# A nanobody against a DUF4878 domain-containing protein

The starting design is a 118-residue nanobody that sits across the loops and short strand segments of a DUF4878 domain-containing protein from Bacillales. All structures and binding effects described here are predictions, however plausible, and none has been measured.

Target sequence: MKRLVTVLLGTIWLAGCGSSGPAVEELDRVPREVEEAIETEHSLQMIDNGTASYLVFRTYLSVKPEFETRGSTLIIDLKEAPPKSDQIKTHVYKVETDWKLDTIETRINGEPAPFAVITSI

Starting nanobody: EVQLVESGGGLVQPGGSLRLSCTASGMVSGIRLMGWYRQAPGNQRELAATIIGGTTEYYADSVKGRFTISRDKNTVYLQMNSLKPEDTAVYYCHLIIQQGLGVPESYWGQGTQVTVSS

Predicted structure:
Amino acid sequence: MKRLVTVLLGTIWLAGCGSSGPAVEELDRVPREVEEAIETEHSLQMIDNGTASYLVFRTYLSVKPEFETRGSTLIIDLKEAPPKSDQIKTHVYKVETDWKLDTIETRINGEPAPFAVITSI
Amino acid sequence: EVQLVESGGGLVQPGGSLRLSCTASGMVSGIRLMGWYRQAPGNQRELAATIIGGTTEYYADSVKGRFTISRDKNTVYLQMNSLKPEDTAVYYCHLIIQQGLGVPESYWGQGTQVTVSS
Repeated sequence: MKRLVTVLLGTIWLAGCGSSGPAVEELDRVPREVEEAIETEHSLQMIDNGTASYLVFRTYLSVKPEFETRGSTLIIDLKEAPPKSDQIKTHVYKVETDWKLDTIETRINGEPAPFAVITSI
Repeated sequence: EVQLVESGGGLVQPGGSLRLSCTASGMVSGIRLMGWYRQAPGNQRELAATIIGGTTEYYADSVKGRFTISRDKNTVYLQMNSLKPEDTAVYYCHLIIQQGLGVPESYWGQGTQVTVSS
């Protein structure tokens, strides 16, 4: 009997196509509906309004985000840098996605970081 | 409760070396930042060196090439070589942690005096 494992012979998406990634923008002014949905007890929250996803990240550190697309997955790596103040800051990133994007994955300093909450508004 | 214990400060001549250490004790998990800030008399507290995440090192321009930061679990070290009078300051251990999915917490040590004088 052949021991071909169907899982290994199935189509595995290991690399995305070389398409342009979605637009990602850190907001200076947060839309009121998004701001009102922020849950300040959490470090990492996703807020989705049907046309965009808003990544909310709360930290003492400065943040230099890095973005990468792998297939239909957007990877957002929130690279932290030394803090400039003793106050927690709320960073809001707007992600405009097209129909090619299935998943947003977040990392903090290269380590996978789950959302504490995902909110639809 | 998280406690930070610093050691290794002292009096040293210009050109000398010191090695600072800081150990975090208590409920310490999820270290985001561990490092050193310093404050000279009459000045604002400033970064000396810090480690963010597992391995990313940041140094103030004034100490690059002379200071080396390292971390072993809950202890951070600062090797200070080629010390200058302008390095004279109180050095504070700084720790930022995140437990689970909550917001980060920031802790400061009591400080250790470094004096560089002939």

Numbering is sequential along each chain, not by an antibody scheme. The binder's L33, L47, T50, I52 and Y58 cover a mostly nonpolar target patch made of L61, A81, P82 and P83. CDR3 runs past target T59 and Y60 and reaches the loop from E41 to S43. Salt bridges join binder R32 to target E80 and binder R45 to target D86.

Each trial mutates the best design so far, called the reference, and is compared with it. Mutations always refer to the binder.

## CDR1 and the tip of CDR3

Trial 1, L33A, leaves predicted binding about the same. The CDR1 leucine lies against target L61 and P83, whereas alanine reaches only L61. The contact with P83 therefore seems to contribute little by itself. The reference keeps L33.

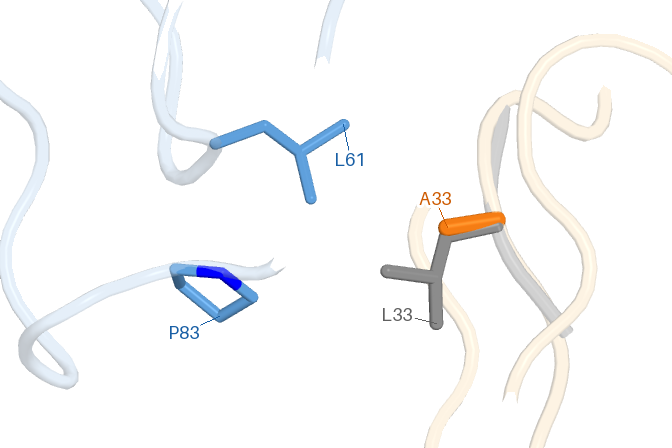
L33A beside target L61 and P83, with the old side chain in gray, the new one in orange and target residues in blue. Here and below, any dashes link polar atoms that lie close in one sampled model; the description keeps to bonds found in a majority of the models.

In trial 2, G102L makes no appreciable difference to predicted binding. Glycine only grazes target E41 and S43, and leucine, which also brushes H42, engages little more. Binder V103 gains a backbone hydrogen bond with target E41 and trades contact with H42 for R58, while binder W108 bonds to target D86. These shifts bring no net benefit, and G102 stays.

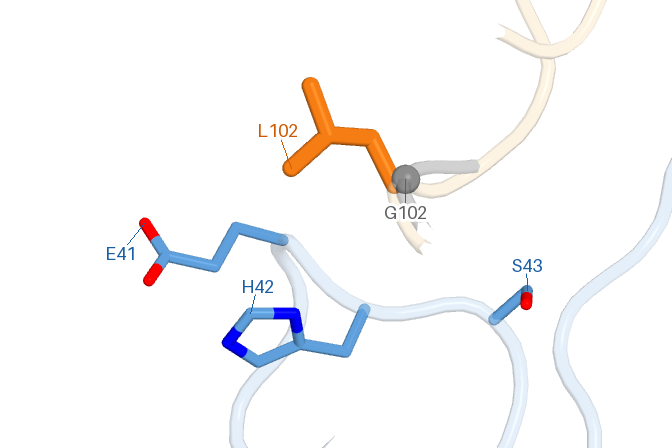
G102L near target E41, H42 and S43.

## Contacts across the binding loops

Trial 3 combines I52K, Y58D and G102N, and gives a far poorer predicted binder. In the reference, binder I52 nestles among target L61, E80, A81 and P82, while binder Y58 covers A81 and P82 and bonds to the E80 backbone. The variant cannot be placed reliably on the target. Putting charges on this nonpolar patch is a plausible cause, but the mutations are not separated, and all are dropped.

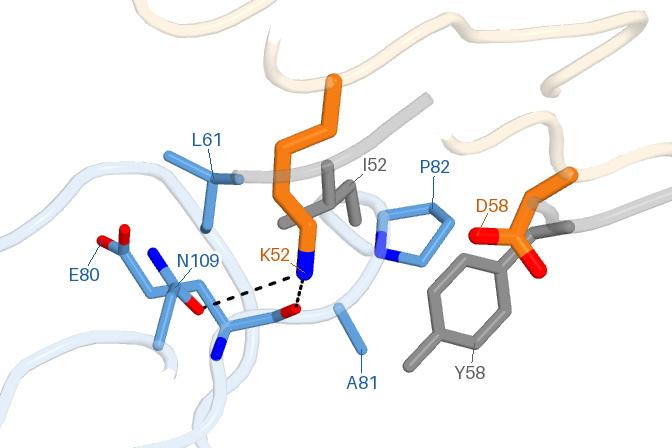
I52K and Y58D with target L61, E80, A81, P82 and N109.

Together, R32Y, Y58W and I96K in trial 4 are predicted to weaken binding greatly. Tyrosine cannot reproduce the salt bridge from binder R32 to target E80, tryptophan enlarges the ring beside P82, and lysine brings a charge where binder I96 meets target Y60 and L61. No dependable arrangement of the complex emerges, so any of these could be responsible. The reference is unchanged.

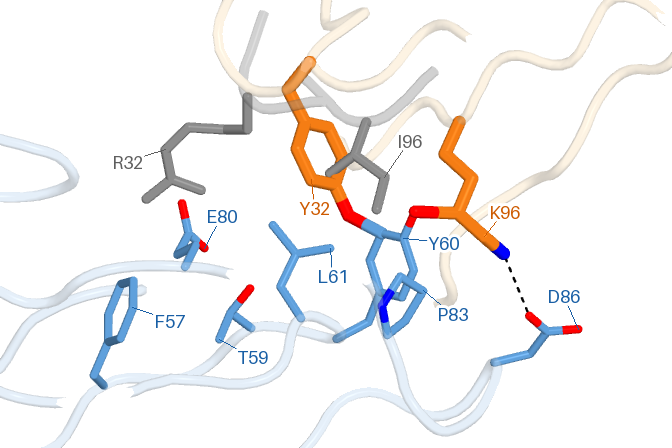
R32Y and I96K among target residues including Y60, L61, E80 and P83.

Trial 5, with Y58G, Q98L and V103Y, is a much poorer predicted binder. The mutations remove the ring over target A81 and P82, replace the amide that bonds to target S43, and add bulk where valine meets target E41, H42 and I88. The variant's position is too uncertain to show which matters most, and none is kept.

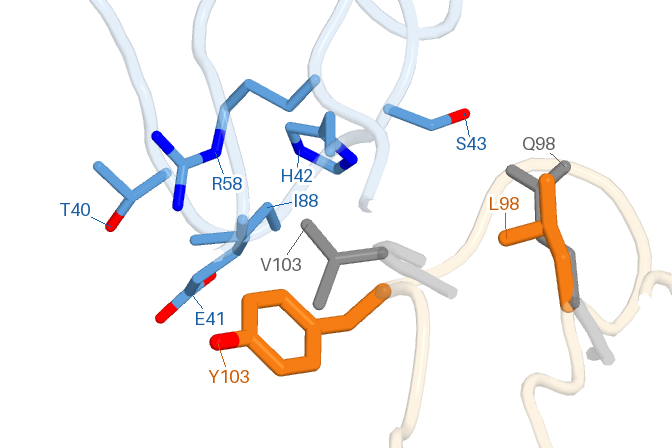
V103Y and Q98L near target E41, H42, S43 and I88.

## CDR3 along target T59 and Y60

P104Q, in trial 6, is predicted to strengthen binding. Proline rests against target T59 and Y60 but has no hydrogen-bond donor. Glutamine preserves that packing and bonds to T59 and the Y60 backbone, and binder S106 gains a hydrogen bond to target D86. Binder L101 loses touch with target P114, and V103 with H42 and I88. The likely advantage is an amide that satisfies polar groups proline could only cover. This variant becomes the reference.

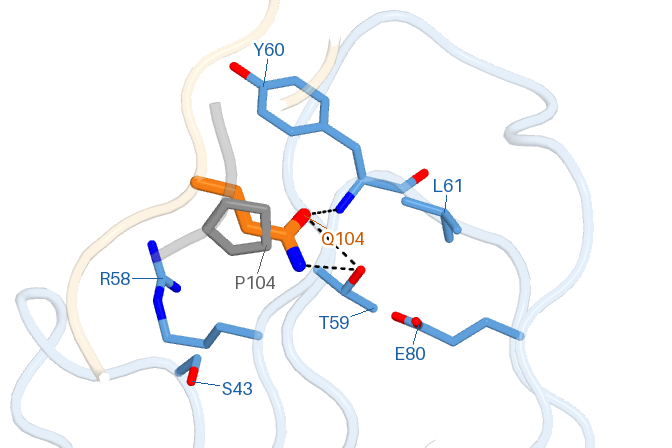
P104Q beside target T59, Y60, L61 and E80.

Trial 7 introduces I96R, which is predicted to weaken binding sharply. Isoleucine supplies a compact hydrocarbon surface to target Y60 and L61, and with arginine the complex has no trustworthy placement. A long, charged side chain probably fits this nonpolar site badly, a reading consistent with the lysine in trial 4. I96 is retained.

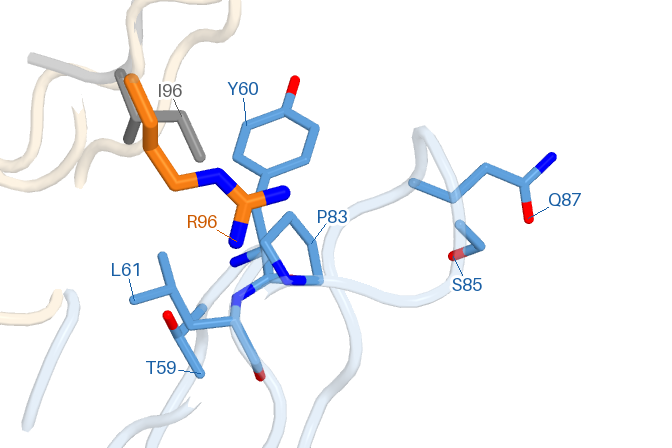
I96R, overlaid on the reference pose, near target T59, Y60, L61 and P83.

With S106V, trial 8 yields a poorer predicted binder. Valine still contacts target Y60 but lacks the hydroxyl that bonds to D86. Binder L33 also parts from target P83, and I96 from Y60, although L101 regains P114. Either the missing hydroxyl or the added branching may unsettle the fit, and serine stays.

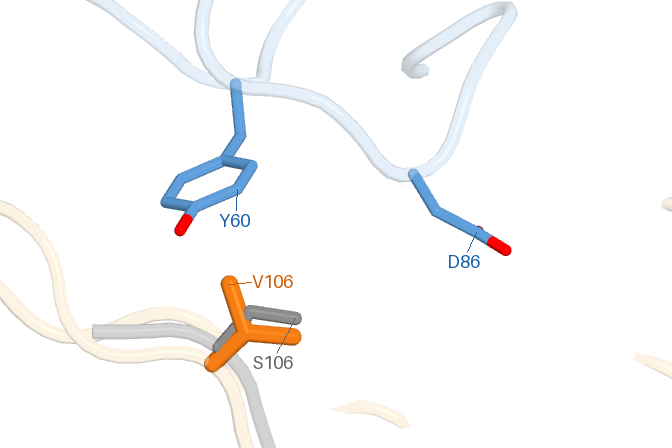
S106V with target Y60 and D86.

Trial 9 places S106E at the same site and is predicted to weaken binding. Contact with target Y60 survives, but the bond to D86 goes, as does the contact between binder L33 and target P83. Glutamate is larger than serine and may also be repelled by the aspartate. It is not carried forward.

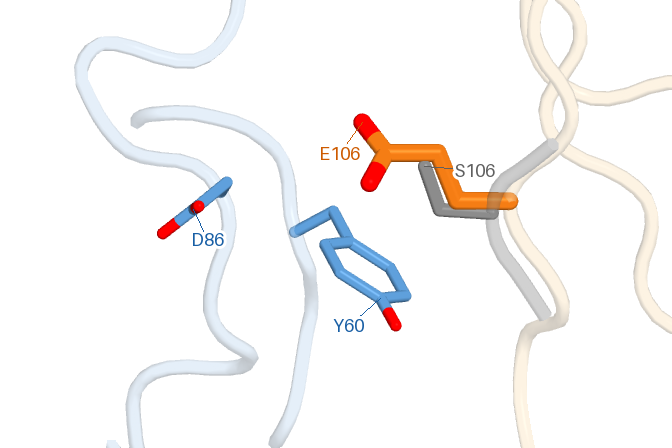
S106E with target Y60 and D86.

Q104W makes trial 10 a far poorer predicted binder. Tryptophan lies against target T59 and Y60 and reaches I88, but forms none of glutamine's hydrogen bonds. Binder I96 gains contact with target P83, yet L33 and Y37 lose theirs, and L101 loses its backbone bond with target S43. The large ring seems to disturb the interface well beyond its own site. Q104 remains.

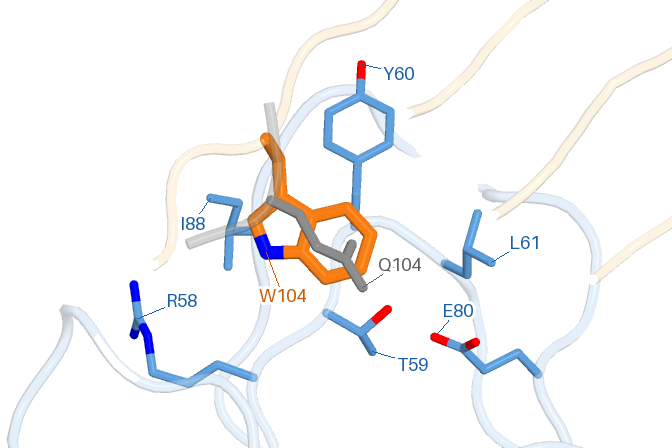
Q104W among target T59, Y60, L61, E80 and I88.

## The proline pair and the S43 loop

In trial 11, T50W is predicted to weaken binding substantially. The CDR2 threonine touches target P82, and tryptophan spreads onto P83 as well. Meanwhile, binder L33 loses P83 and binder I96 loses target L61. Aromatic rings often stack well against proline, but this one appears to crowd out its neighbors, and it is discarded.

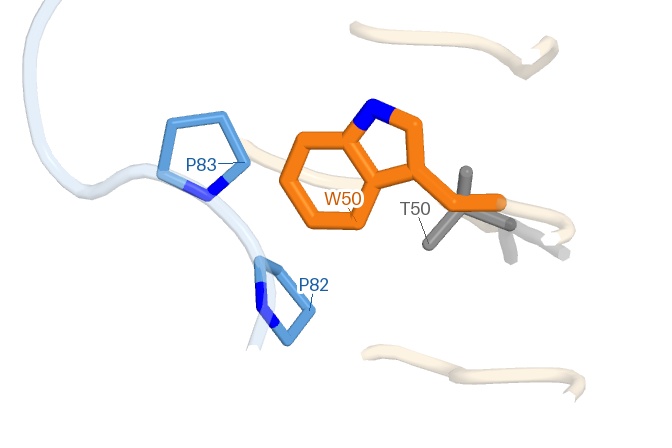
T50W against target P82 and P83.

Trial 12, L101G, has essentially no effect on predicted binding. The leucine's contact with target A116 disappears, while the backbone-to-backbone bond with S43 persists and the glycine backbone makes a further bond to that serine. This position seems to work mainly through its main chain. The reference keeps L101.

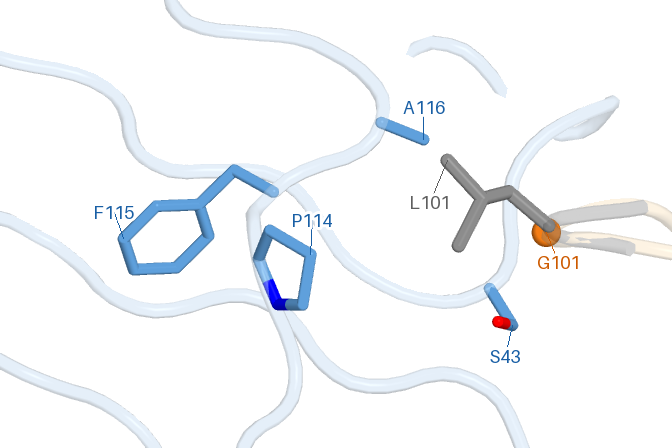
L101G near target S43, P114, F115 and A116.

## The L61 patch and the flanks of CDR3

L33K, I52T and V103L together make trial 13 a much poorer predicted binder. The first two put a charge and a hydroxyl where nonpolar side chains meet target L61 and the prolines, and the third lengthens the residue beside target E41. How the variant would sit is unresolved. Since position 33 tolerates alanine, added polarity is a likelier explanation than the loss of leucine there, though no mutation can be singled out. None is adopted.

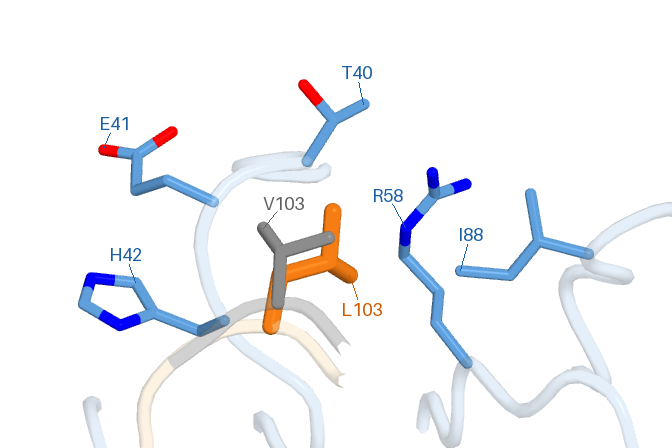
V103L near target T40, E41, H42, R58 and I88.

Trial 14 tests S106Y, which is predicted to weaken binding severely. Tyrosine contacts target Y60 but does not bond to D86, despite its hydroxyl, and binder L101 loses its backbone bond with target S43. Valine, glutamate and tyrosine differ in chemistry but all exceed serine in size, which suggests limited room. S106 stays.

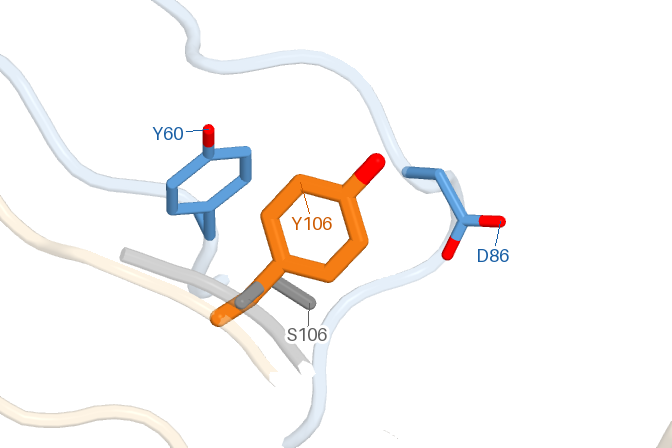
S106Y with target Y60 and D86.

Predicted binding is about unchanged in trial 15, which combines R32K, Y58H and L101G. Lysine maintains the salt bridge with target E80 and also touches L61. Histidine keeps a ring against target P82 but gives up A81 and the bond to the E80 backbone. Glycine again holds target S43 through its main chain, while binder I96 loses contact with target L61. The set may be tolerated because a positive charge, a ring and a backbone link all survive. The reference is not replaced.

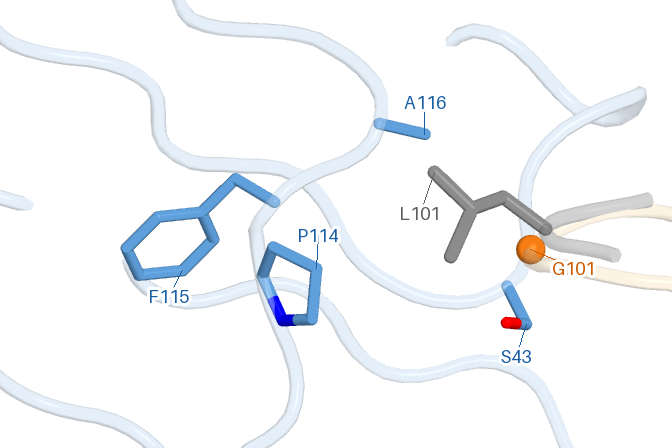
L101G with target S43, P114, F115 and A116.

Trial 16 brings together Y58N, H94F and V103I, and is a far poorer predicted binder. Asparagine retains only the contact with target P82. Phenylalanine presses against target P83, which histidine merely skims, and isoleucine meets target E41 as valine does. Binder T50 loses P82, and S106 switches its hydrogen bond from target D86 to Y60. Losing the ring at position 58 or crowding P83 could explain the result, but neither is isolated. The mutations are set aside.

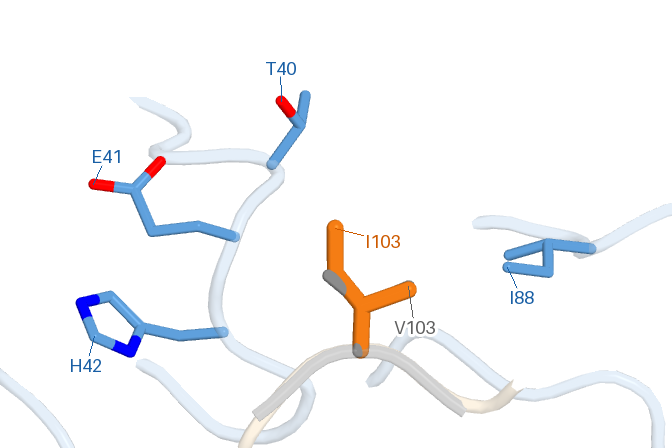
V103I near target T40, E41, H42 and I88.

In trial 17, I52V, Q99P and G102R produce a better predicted binder. Valine keeps contact with target L61, E80 and P82, giving up A81. Neither glutamine nor proline at position 99 steadily touches the target, and arginine only skims target E41, H42 and S43. Binder Q98 now rests against target S43, L101 regains P114, and V103 forms a backbone bond with E41. Hydrogen bonds from binder Y37, Y58 and S106 to target P83, E80 and D86, respectively, are lost.

The mutated residues' own contacts do not explain the gain. Proline may stiffen CDR3, and arginine may suit the nearby acidic E41, but no mutation can be credited alone. All three are kept.

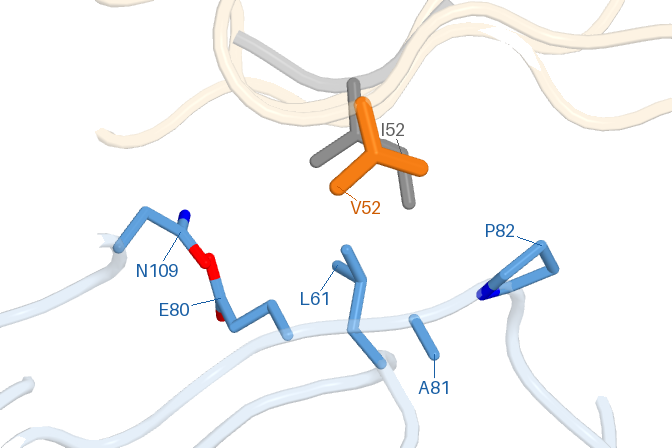
I52V among target L61, E80, A81, P82 and N109.

## The interface as a whole

The best design is that of trial 17, carrying I52V, Q99P, G102R and P104Q. It is a far better predicted binder than the starting nanobody, and its interface is modelled with confidence.

Final nanobody: EVQLVESGGGLVQPGGSLRLSCTASGMVSGIRLMGWYRQAPGNQRELAATIVGGTTEYYADSVKGRFTISRDKNTVYLQMNSLKPEDTAVYYCHLIIQPGLRVQESYWGQGTQVTVSS

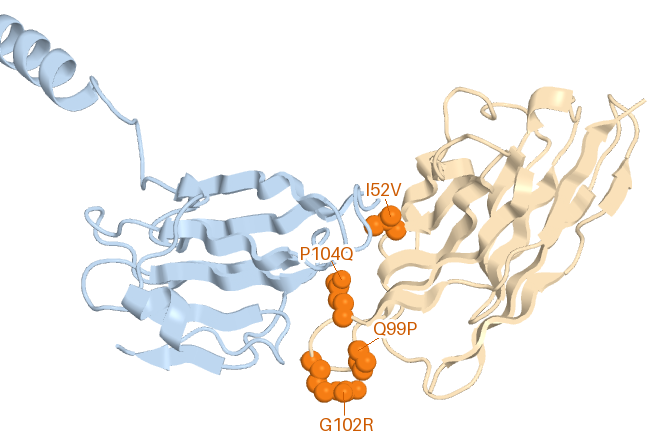
The final complex, with the target in pale blue, the binder in pale orange and side chains that differ from the start as orange spheres.

The predictions favor compact nonpolar side chains against target Y60, L61 and P82, supplied by binder I96 and V52 with support from L33, L47 and T50. They favor glutamine at binder position 104, which in the final design bonds to target T59, E80 and the Y60 backbone. Serine is preferred at position 106, perhaps for its size, since the final design does without its bond to target D86.

Every well-predicted design also keeps a positive charge at binder position 32 for target E80 and a ring at position 58 for P82, although neither is tested alone. The target's E41 to S43 loop is held by binder Q98 and the backbones of residues 101 and 103, leaving some freedom in the side chains at 101 and 102. The predictions argue against charge at position 96, bulky aromatics at 50 and 104, larger residues at 106 and, less certainly, added polarity at 33 and 52.